Mutating a minibinder against a 6-pyruvoyl tetrahydropterin synthase family protein

The target is a 6-pyruvoyl tetrahydropterin synthase family protein from Candidatus Lokiarchaeota archaeon.

Target sequence: MPFTVRISDPRLKFSASHFLYQHDKCSRLHGHNYSVSVELTGELDENFFVIDFYHIKSKLQEIISKLDHAVLLPAKSENIQIIELKTPTNDSDEIDVRFNGKHYVFPKIDTRLLPISATTAELLAEYVYMQLKKNFENYKLRVEIAESEGSIAIYMN

Starting binder sequence: GRREGYRRVDIVLDGRTYEVEAAPDAAIIRVGDVEFEAEATDLGTVVLEPVDPAQDDEAPLRVARRVVAELRAQ

Modelled complex:
């Protein structure tokens, strides 16, 4: 009989900026303090644990820390053009972003390119799920991401 | 020499013509004496860099960036 554990820690947060194609206000560069929580469902081990809470928290923190303090960019978007500009002798690579007459140029180190079609909370939840799943293949996972209080995007198997 | 599978495309910006050799997922752009390579990544984005790493001056790169943007708009 499977058991479920829920990991919801105030320190499982990241701050990031983004924009969305075709939304009025959300197409402007803006940011959120994202909150992340996860549920794992599985069988008990010999010590009657589903999983070591420290282990899952550590892996989740490792994943979301790569999203923190960055402009999140949707590499798979059909509508947002993203070009990486390499300057080998200058070591100051840039990311050029264009859509709807807008043009942004960011230092590459300030950005995080994600293999998703848009940086919606739904697709970020799916991304975090896919990254986390690599280490927890035998568990049923449910990932929750909130951009603000009261609205939660969920991705689960 | 010419690259197999590439076709000549001319891009006009600000009254100037820039020679581009293009394939479905790659292009070579000449700006003055500098050549740039644009390649599609596995993520679906484009990387633009000078063919000769020492020729990465900002002004030619800025022109090449505009050429790539125009090429993708077609």
């Amino acid at each position: 009989m499977p058991f479920t554990v829920r990991i919801s820690d105030p320190r499982l947060k990241f701050s990031a900026s983004h924009f969305l194609y075709q939304h009025d206000k959300c197409s402007r560069l803006h940011g959120h303090n994202y909150s992340v929580s996860v549920e794992l469902t599985g069988e008990l081990d010999e010590n009657f644990f589903v999983i070591d809470f420290y282990h899952i928290k550590s892996k989740l923190q490792e994943i979301i820390s790569k999203l923190d303090h960055a402009v999140l960019l949707p590499a798979k978007s059909e509508n947002i053009q993203i070009i990486e500009l390499k300057t080998p002798t200058n070591d100051s690579d840039e990311i050029d972003v264009r859509f709807n007459g807008k043009h942004y140029v960011f230092p590459k180190i300030d950005t995080r390119l994600l293999p998703i079609s848009a940086t919606t909370a739904e697709l970020l939840a799916e991304y975090v799920y896919m990254q986390l799943k690599k280490n927890f293949e035998n568990y049923k996972l449910r990932v929750e991401i909130a951009e603000s209080e009261g609205s939660i995007a969920i991705y689960m198997n | 020499g010419r690259r197999e599978g590439y076709r000549r495309v001319d891009i006009v910006l600000d009254g100037r013509t820039y020679e581009v050799e293009a394939a479905p997922d790659a292009a070579i752009i000449r700006v003055g004496d500098v050549e740039f390579e644009a390649e599609a990544t596995d993520l679906g984005t484009v990387v633009l860099e000078p063919v000769d790493p020492a020729q990465d001056d900002e002004a030619p790169l800025r022109v090449a960036r505009r050429v790539v943007a125009e090429l993708r708009a077609q």

Every structure and outcome here comes from computational prediction, and none has been measured.

The first mutant applies Leu43Gly + Leu48Phe + Glu49Ala + Pro50Tyr to a loop and the fifth strand of the starting binder, our initial template. That design has no reliable placement on the target, so the old residues have no assignable partners. Predicted affinity is lower. The mutant cannot be placed either, leaving the cause open.

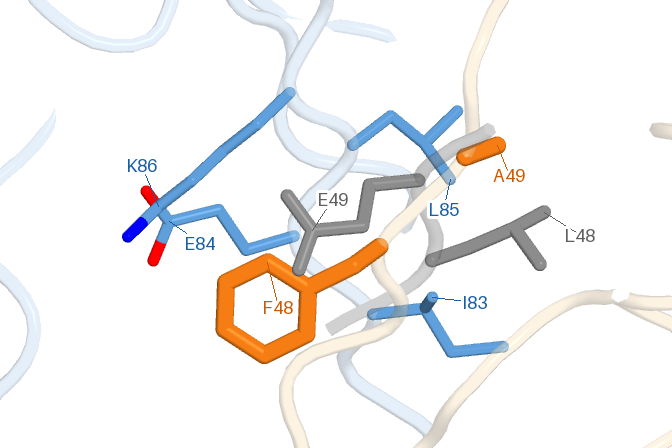
Leu48Phe and Glu49Ala near target Ile83 to Lys86, with old side chains gray, new ones orange and target residues blue. These views use one predicted model apiece and draw its polar contacts as dashes; some don't hold up in repeat predictions, and the text doesn't count them.

Asp42Met + Glu49Ser + Leu61Tyr + Val68Lys spans the same loop and strand plus the helix, again at residues without defined contacts. This is a poorer predicted binder. Its docking stays uncertain, and the four effects cannot be separated.

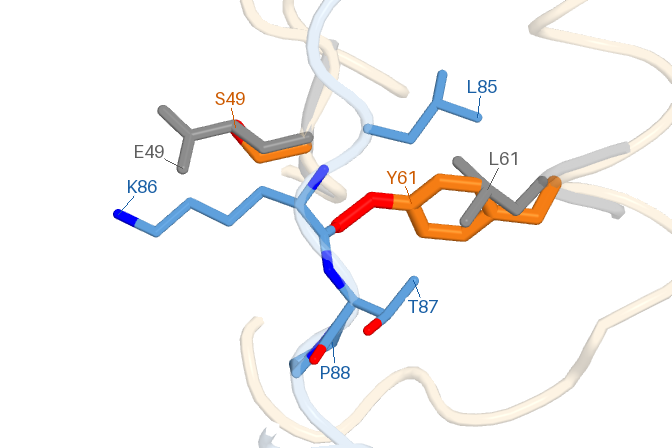
Leu61Tyr and Glu49Ser beside target Leu85 to Pro88.

Leu43Asn exchanges the loop leucine, whose partners are still unknown, for a polar amide. The edit is predicted to weaken binding, though there is no dependable complex to show why.

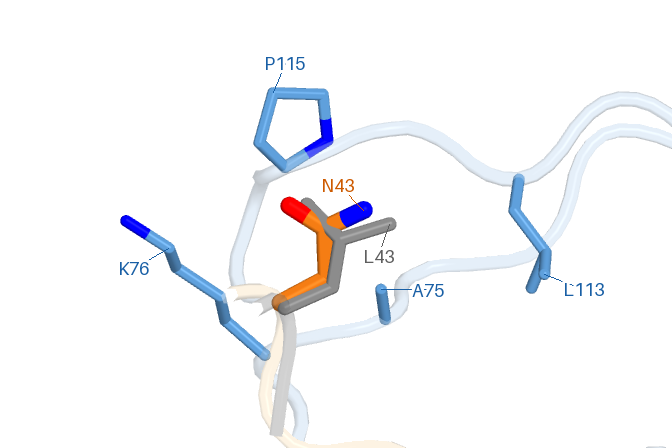
Leu43Asn with target Ala75, Lys76, Leu113 and Pro115.

Asp56Phe replaces an aspartate with no assigned contacts in the loop before the helix. It is predicted to be beneficial, and this mutant becomes the template. The binder now docks convincingly, with Phe56 against target Thr87 and Pro88. A proline ring and a threonine methyl group probably suit an aromatic face better than a carboxylate, which is costly to strip of water.

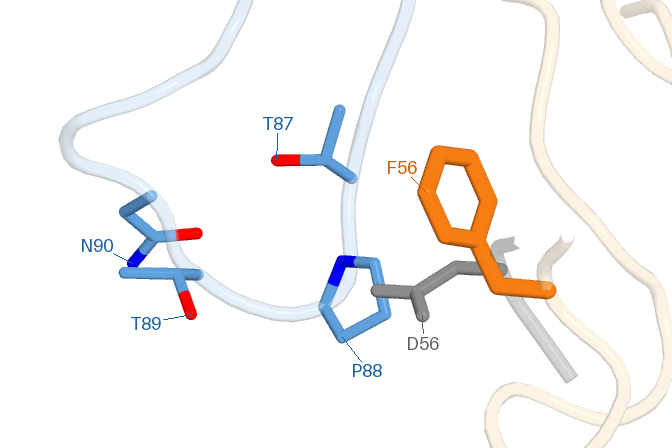
Asp56Phe beside target Thr87 to Asn90.

Phe56Val substitutes a small branched side chain for the ring lying on target Thr87 and Pro88. Predicted affinity falls, and the defined docking is lost. Hydrophobicity alone seems insufficient here; valine may be too short to cover the patch.

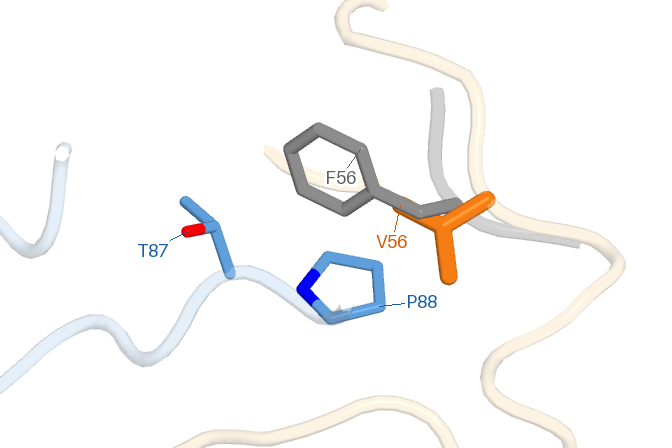
Phe56Val with target Thr87 and Pro88.

Val47Arg changes a strand residue that rests against target Glu84 and Lys86. The edit is predicted to be neutral and is not kept. Arg47 only grazes Glu84, without the salt bridge one might expect, while binder Leu43 picks up target Leu113.

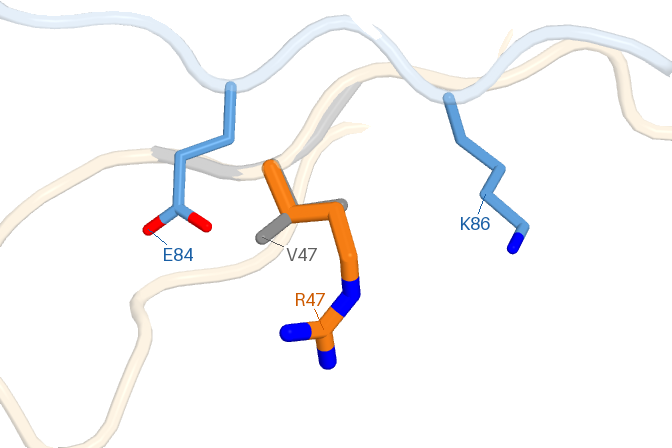
Val47Arg with target Glu84 and Lys86.

Arg65Ala truncates a helix arginine that touches target Leu85 and forms salt bridges with target Glu94 and Asp96, but also lies close to target Arg98. The result is a far better predicted binder and the new template. Ala65 just brushes target Ile83, Leu85, Asp96 and Arg98. Binder Arg62 takes over the bridge to Glu94, although binder Glu58 now approaches that same acid. Relief of crowding and of repulsion from Arg98 plausibly outweighs the lost ion pairs.

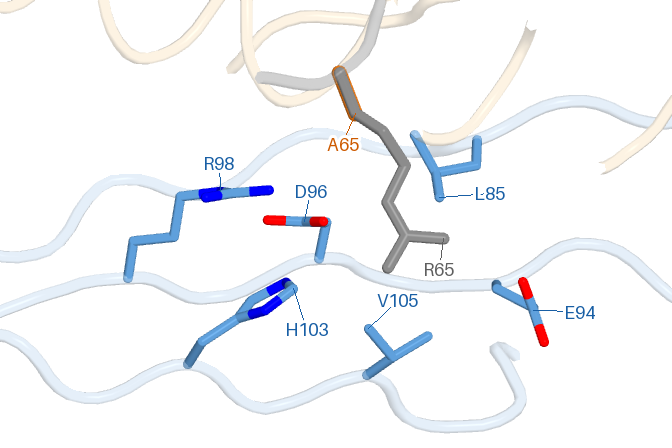
Arg65Ala facing target Leu85, Glu94, Asp96 and Arg98.

Next comes Val47Arg + Glu58Met + Pro60Arg + Val68Leu. Val47 contacts target Glu84 and Lys86; in the helix, Glu58 sits near target Glu94, Pro60 has no consistent partner, and Val68 meets target Ile83. The combination is predicted to strengthen binding, and all four edits enter the template. Met58 now packs against Glu94, Leu68 keeps Ile83, Arg47 lies along Lys86, and Arg60 remains unengaged. Binder Thr45 and Leu61 gain packing on target Glu84 and Leu85, respectively, while binder Val46 loses Ile83 and Ala69 loses a backbone hydrogen bond to target Gln81. Removing the repulsion between glutamates is an attractive explanation, but that edit is not tested alone.

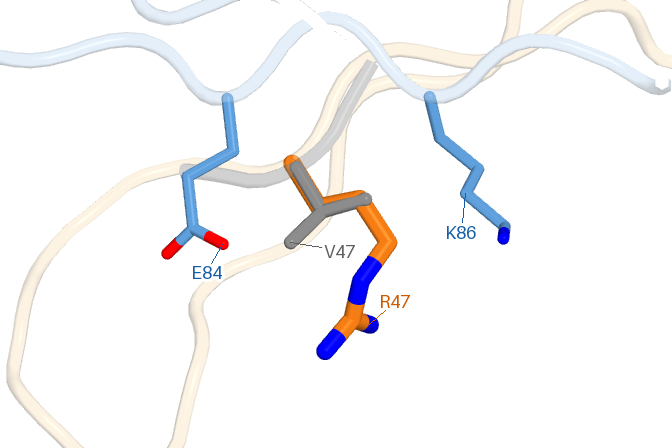
Val47Arg alongside target Glu84 and Lys86.

Val20Ala + Asp42Ala + Arg47Val + Ala65Arg alters a second-strand valine without steady contacts, an aspartate skimming target Lys76, and the residues resting on target Lys86 and Leu85. Predicted affinity is much lower. The alanines change little locally, and Val47 regains target Glu84. Arg65 bridges to target Asp96 but again neighbours target Arg98, making it the likeliest suspect. Binder Val46 also loses its backbone hydrogen bond with target Ile82, and Thr45 its packing on Glu84.

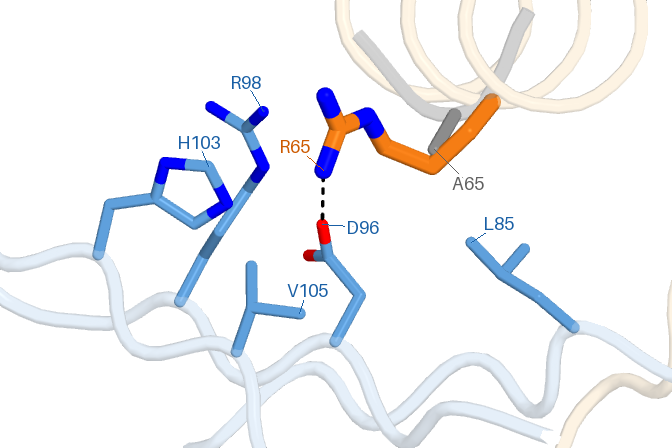
Ala65Arg with target Leu85, Asp96 and Arg98.

Leu48Phe enlarges a strand residue whose side chain sits on target Ile83 and Leu85 and whose backbone pairs with target Glu84 and Lys86. This is predicted to be strongly deleterious. Phe48 retains all those contacts, but binder Thr45 loses packing on Glu84 and binder Pro53 leaves target Pro88. I suspect the rigid ring is too bulky for this spot and disturbs the fit on either side.

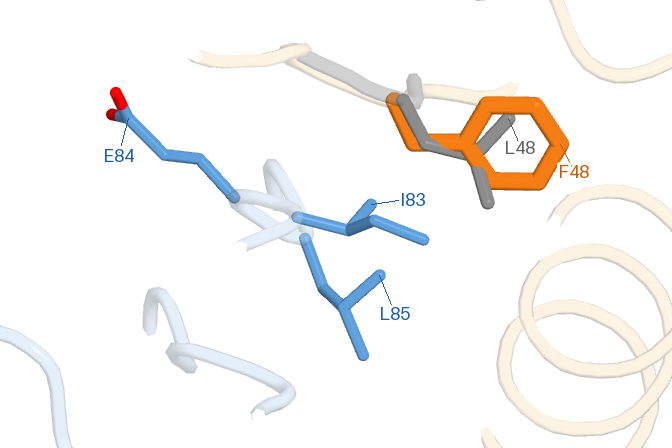
Leu48Phe against target Ile83, Glu84 and Leu85.

Leu43His + Leu48Ser + Phe56Ser + Leu68His puts polar groups at four hydrophobic positions. Leu43 touches target Ala75 and Pro115 and makes a backbone hydrogen bond to target Lys76. Leu48 covers target Ile83 and Leu85, Leu68 shares Ile83, and Phe56 covers target Thr87 and Pro88. The mutant is a far poorer predicted binder and can no longer be placed reliably. Losing so much nonpolar packing is the probable cause, with no single edit identifiable as responsible.

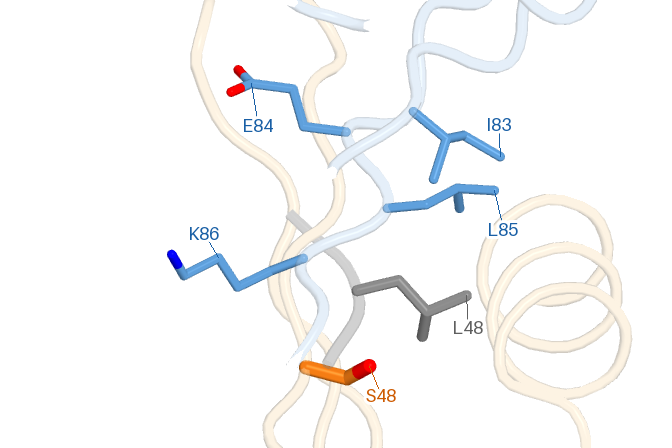
Leu48Ser, overlaid on the template's pose, with target Ile83 to Lys86.

In Phe56Ile + Ala65Met + Arg66Gln + Arg72Tyr, the outgoing Phe56 lies on target Thr87 and Pro88, and Ala65 on target Leu85. Arg66 lightly touches target Arg98, as Arg72 does target Gln81 to Ile83. Together the edits are predicted to weaken binding greatly. Ile56 keeps both partners, Met65 spreads over target Ile83, Leu85 and Asp96, and Tyr72 settles on Gln81 and Ile83. Yet binder Thr45, Pro53 and Met58 each lose a packing contact. Bulk at 65 may displace the helix, though the other edits could contribute.

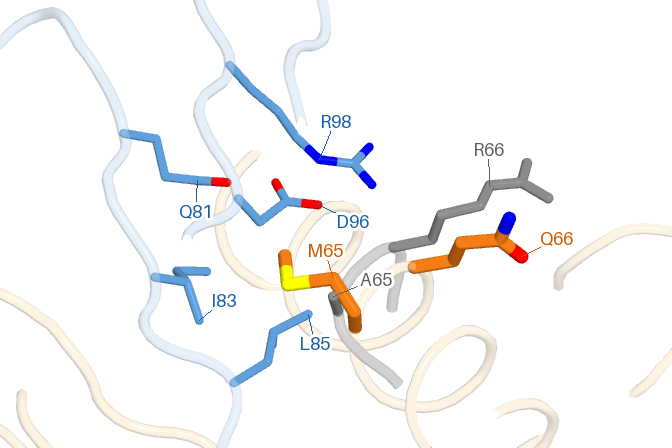
Ala65Met and Arg66Gln near target Ile83, Leu85, Asp96 and Arg98.

Ala65Arg by itself replaces the methyl group resting on target Leu85. It is predicted to be severely damaging. Arg65 reaches target Ile83, Leu85 and Asp96 and forms a salt bridge with the aspartate, but brings its charge close to target Arg98. Binder Thr45 again loses packing on target Glu84. This mirrors the earlier truncation and suggests that extra contacts cannot repay the cost of a long cationic side chain here.

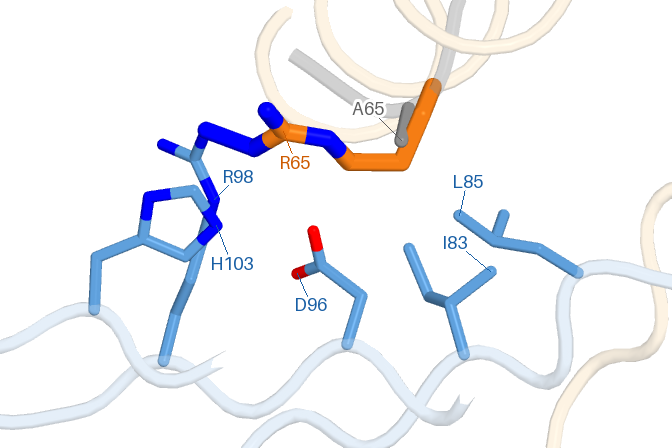
Ala65Arg among target Ile83, Leu85, Asp96 and Arg98.

Asp42Gln + Leu43Asn + Arg47Ala + Arg62Glu involves, in order, a glancing contact with target Lys76, packing on target Ala75 and Pro115, packing on target Lys86, and the salt bridge to target Glu94. Predicted affinity is lower. Gln42 has no steady partner, Asn43 makes only faint contacts, and Ala47 still meets Lys86, while Glu62 faces Glu94 with the same charge. Both the charge reversal and the looser loop are plausible causes.

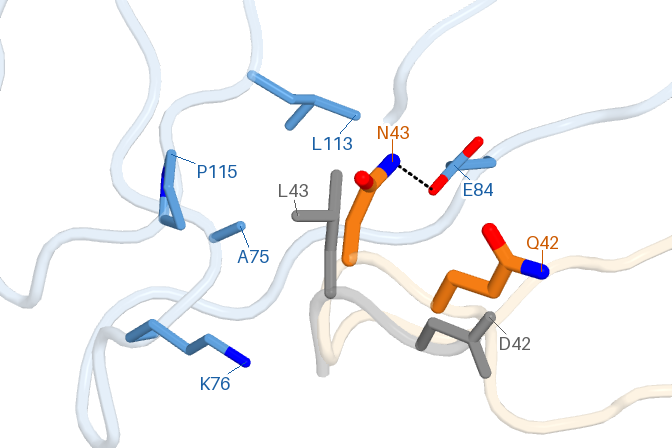
Leu43Asn and Asp42Gln near target Ala75, Lys76, Leu113 and Pro115.

Another mutant combines Leu43Ile + Val46Ala + Leu61Phe + Arg72Ala. Leu43 sits on target Ala75 and Pro115, Val46 pairs its backbone with target Ile82 and Glu84, Leu61 contacts target Leu85, and Arg72 skims target Gln81 to Ile83. The set is predicted to be tolerated without gain, so the template stands. Ile43 contacts target Ala75 and Leu113, Phe61 extends along target Leu85 to Thr87, and Ala72 grazes Gln81. Ala46 preserves both hydrogen bonds, as expected for interactions made by the main chain.

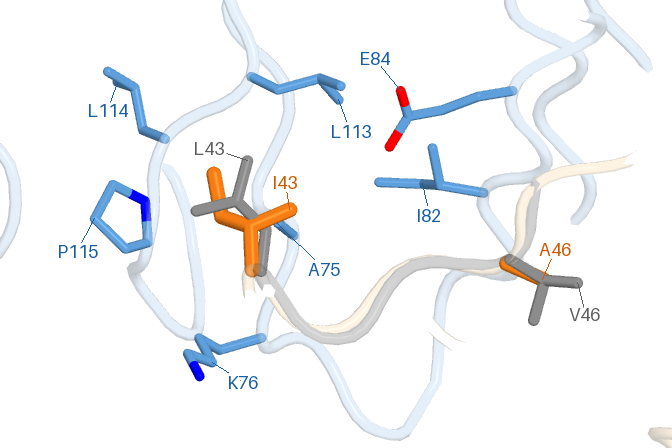
Leu43Ile and Val46Ala with target Ala75, Ile82, Glu84 and Leu113.

Leu43Met puts a more flexible side chain where leucine meets target Ala75 and Pro115. Predicted affinity is about the same, and leucine stays. Met43 adds target Leu113 and Leu114 but lacks the backbone hydrogen bond to target Lys76. This patch appears to accept several nonpolar shapes.

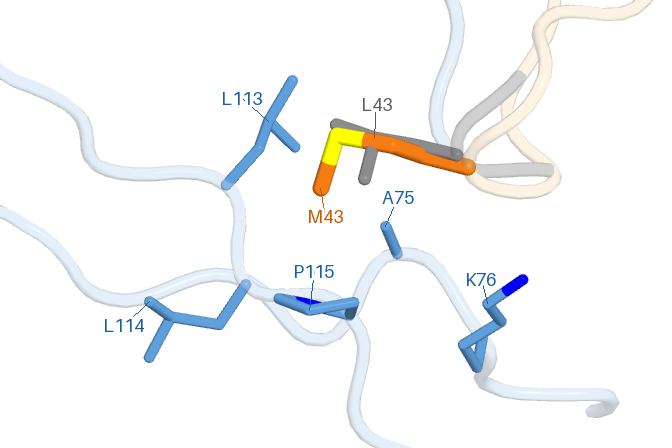
Leu43Met beside target Ala75, Lys76 and Leu113 to Pro115.

Thr45Asn changes a strand residue that contacts target Ala75, Ile82 and Glu84 and hydrogen bonds to the last. The edit is predicted to be neutral and is left out. Asn45 trades Glu84 for a backbone hydrogen bond with Ala75 and packing on target Leu113, while binder Leu43 loses its bond to target Lys76. The gains and losses seem to cancel.

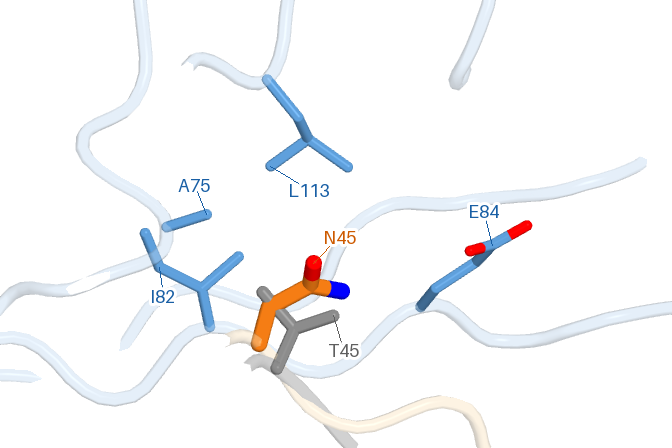
Thr45Asn with target Ala75, Ile82, Glu84 and Leu113.

Glu49Lys reverses the charge of a strand residue lying against target Lys86. The mutant is neither a better nor a poorer predicted binder, and the template is retained. Lys49 still contacts Lys86, suggesting that charge matters little here. Compensation is also possible, since binder Arg47 gains a salt bridge with target Glu84 as binder Val46 loses its bond to target Ile82.

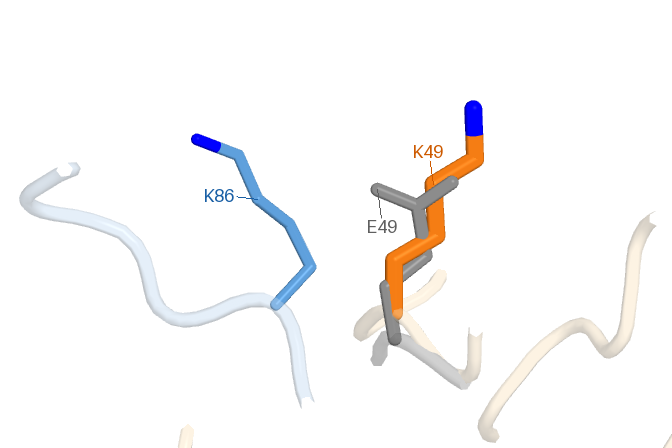
Glu49Lys beside target Lys86.

The best design overall carries Val47Arg + Asp56Phe + Glu58Met + Pro60Arg + Arg65Ala + Val68Leu. It is a far better predicted binder than the start, with a confidently modelled interface.

Final binder sequence: GRREGYRRVDIVLDGRTYEVEAAPDAAIIRVGDVEFEAEATDLGTVRLEPVDPAQFDMARLRVAARVLAELRAQ

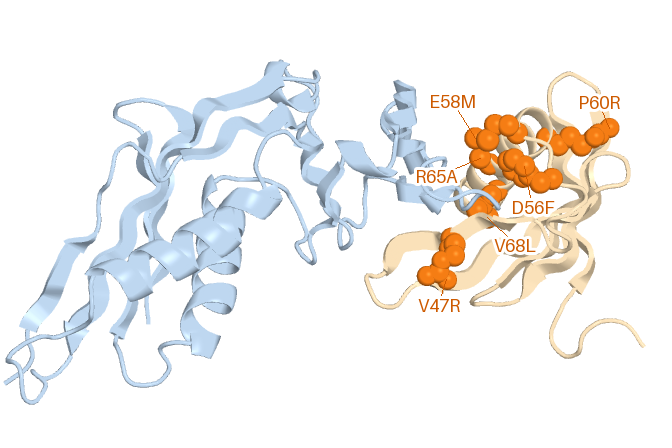
The final complex, with the target pale blue, the binder pale orange and side chains that differ from the start as orange spheres.

The predictions favor a binder that pairs a strand with target Ile82, Glu84 and Lys86 through the backbone of positions 46 and 48, and covers target Ile83 and Leu85 with Leu48, Leu61, Ala65 and Leu68. The clearest side-chain preferences are leucine over phenylalanine at 48, phenylalanine at 56 against target Thr87 and Pro88, and a small alanine at 65. Position 43 appears to want a nonpolar residue near target Ala75 and Pro115. Beside target Glu94, an uncharged residue at 58 and arginine at 62 look favorable, though that evidence comes from combined edits. Positions 45, 47 and 49 are more forgiving.

The predictions argue against bulk or positive charge at 65 near target Arg98, shrinking the ring at 56, making the hydrophobic contacts polar and, more tentatively, placing acids beside target Glu94. A side chain that touches more of this target can still lower predicted affinity, so fit and neighbouring charges deserve the closer attention.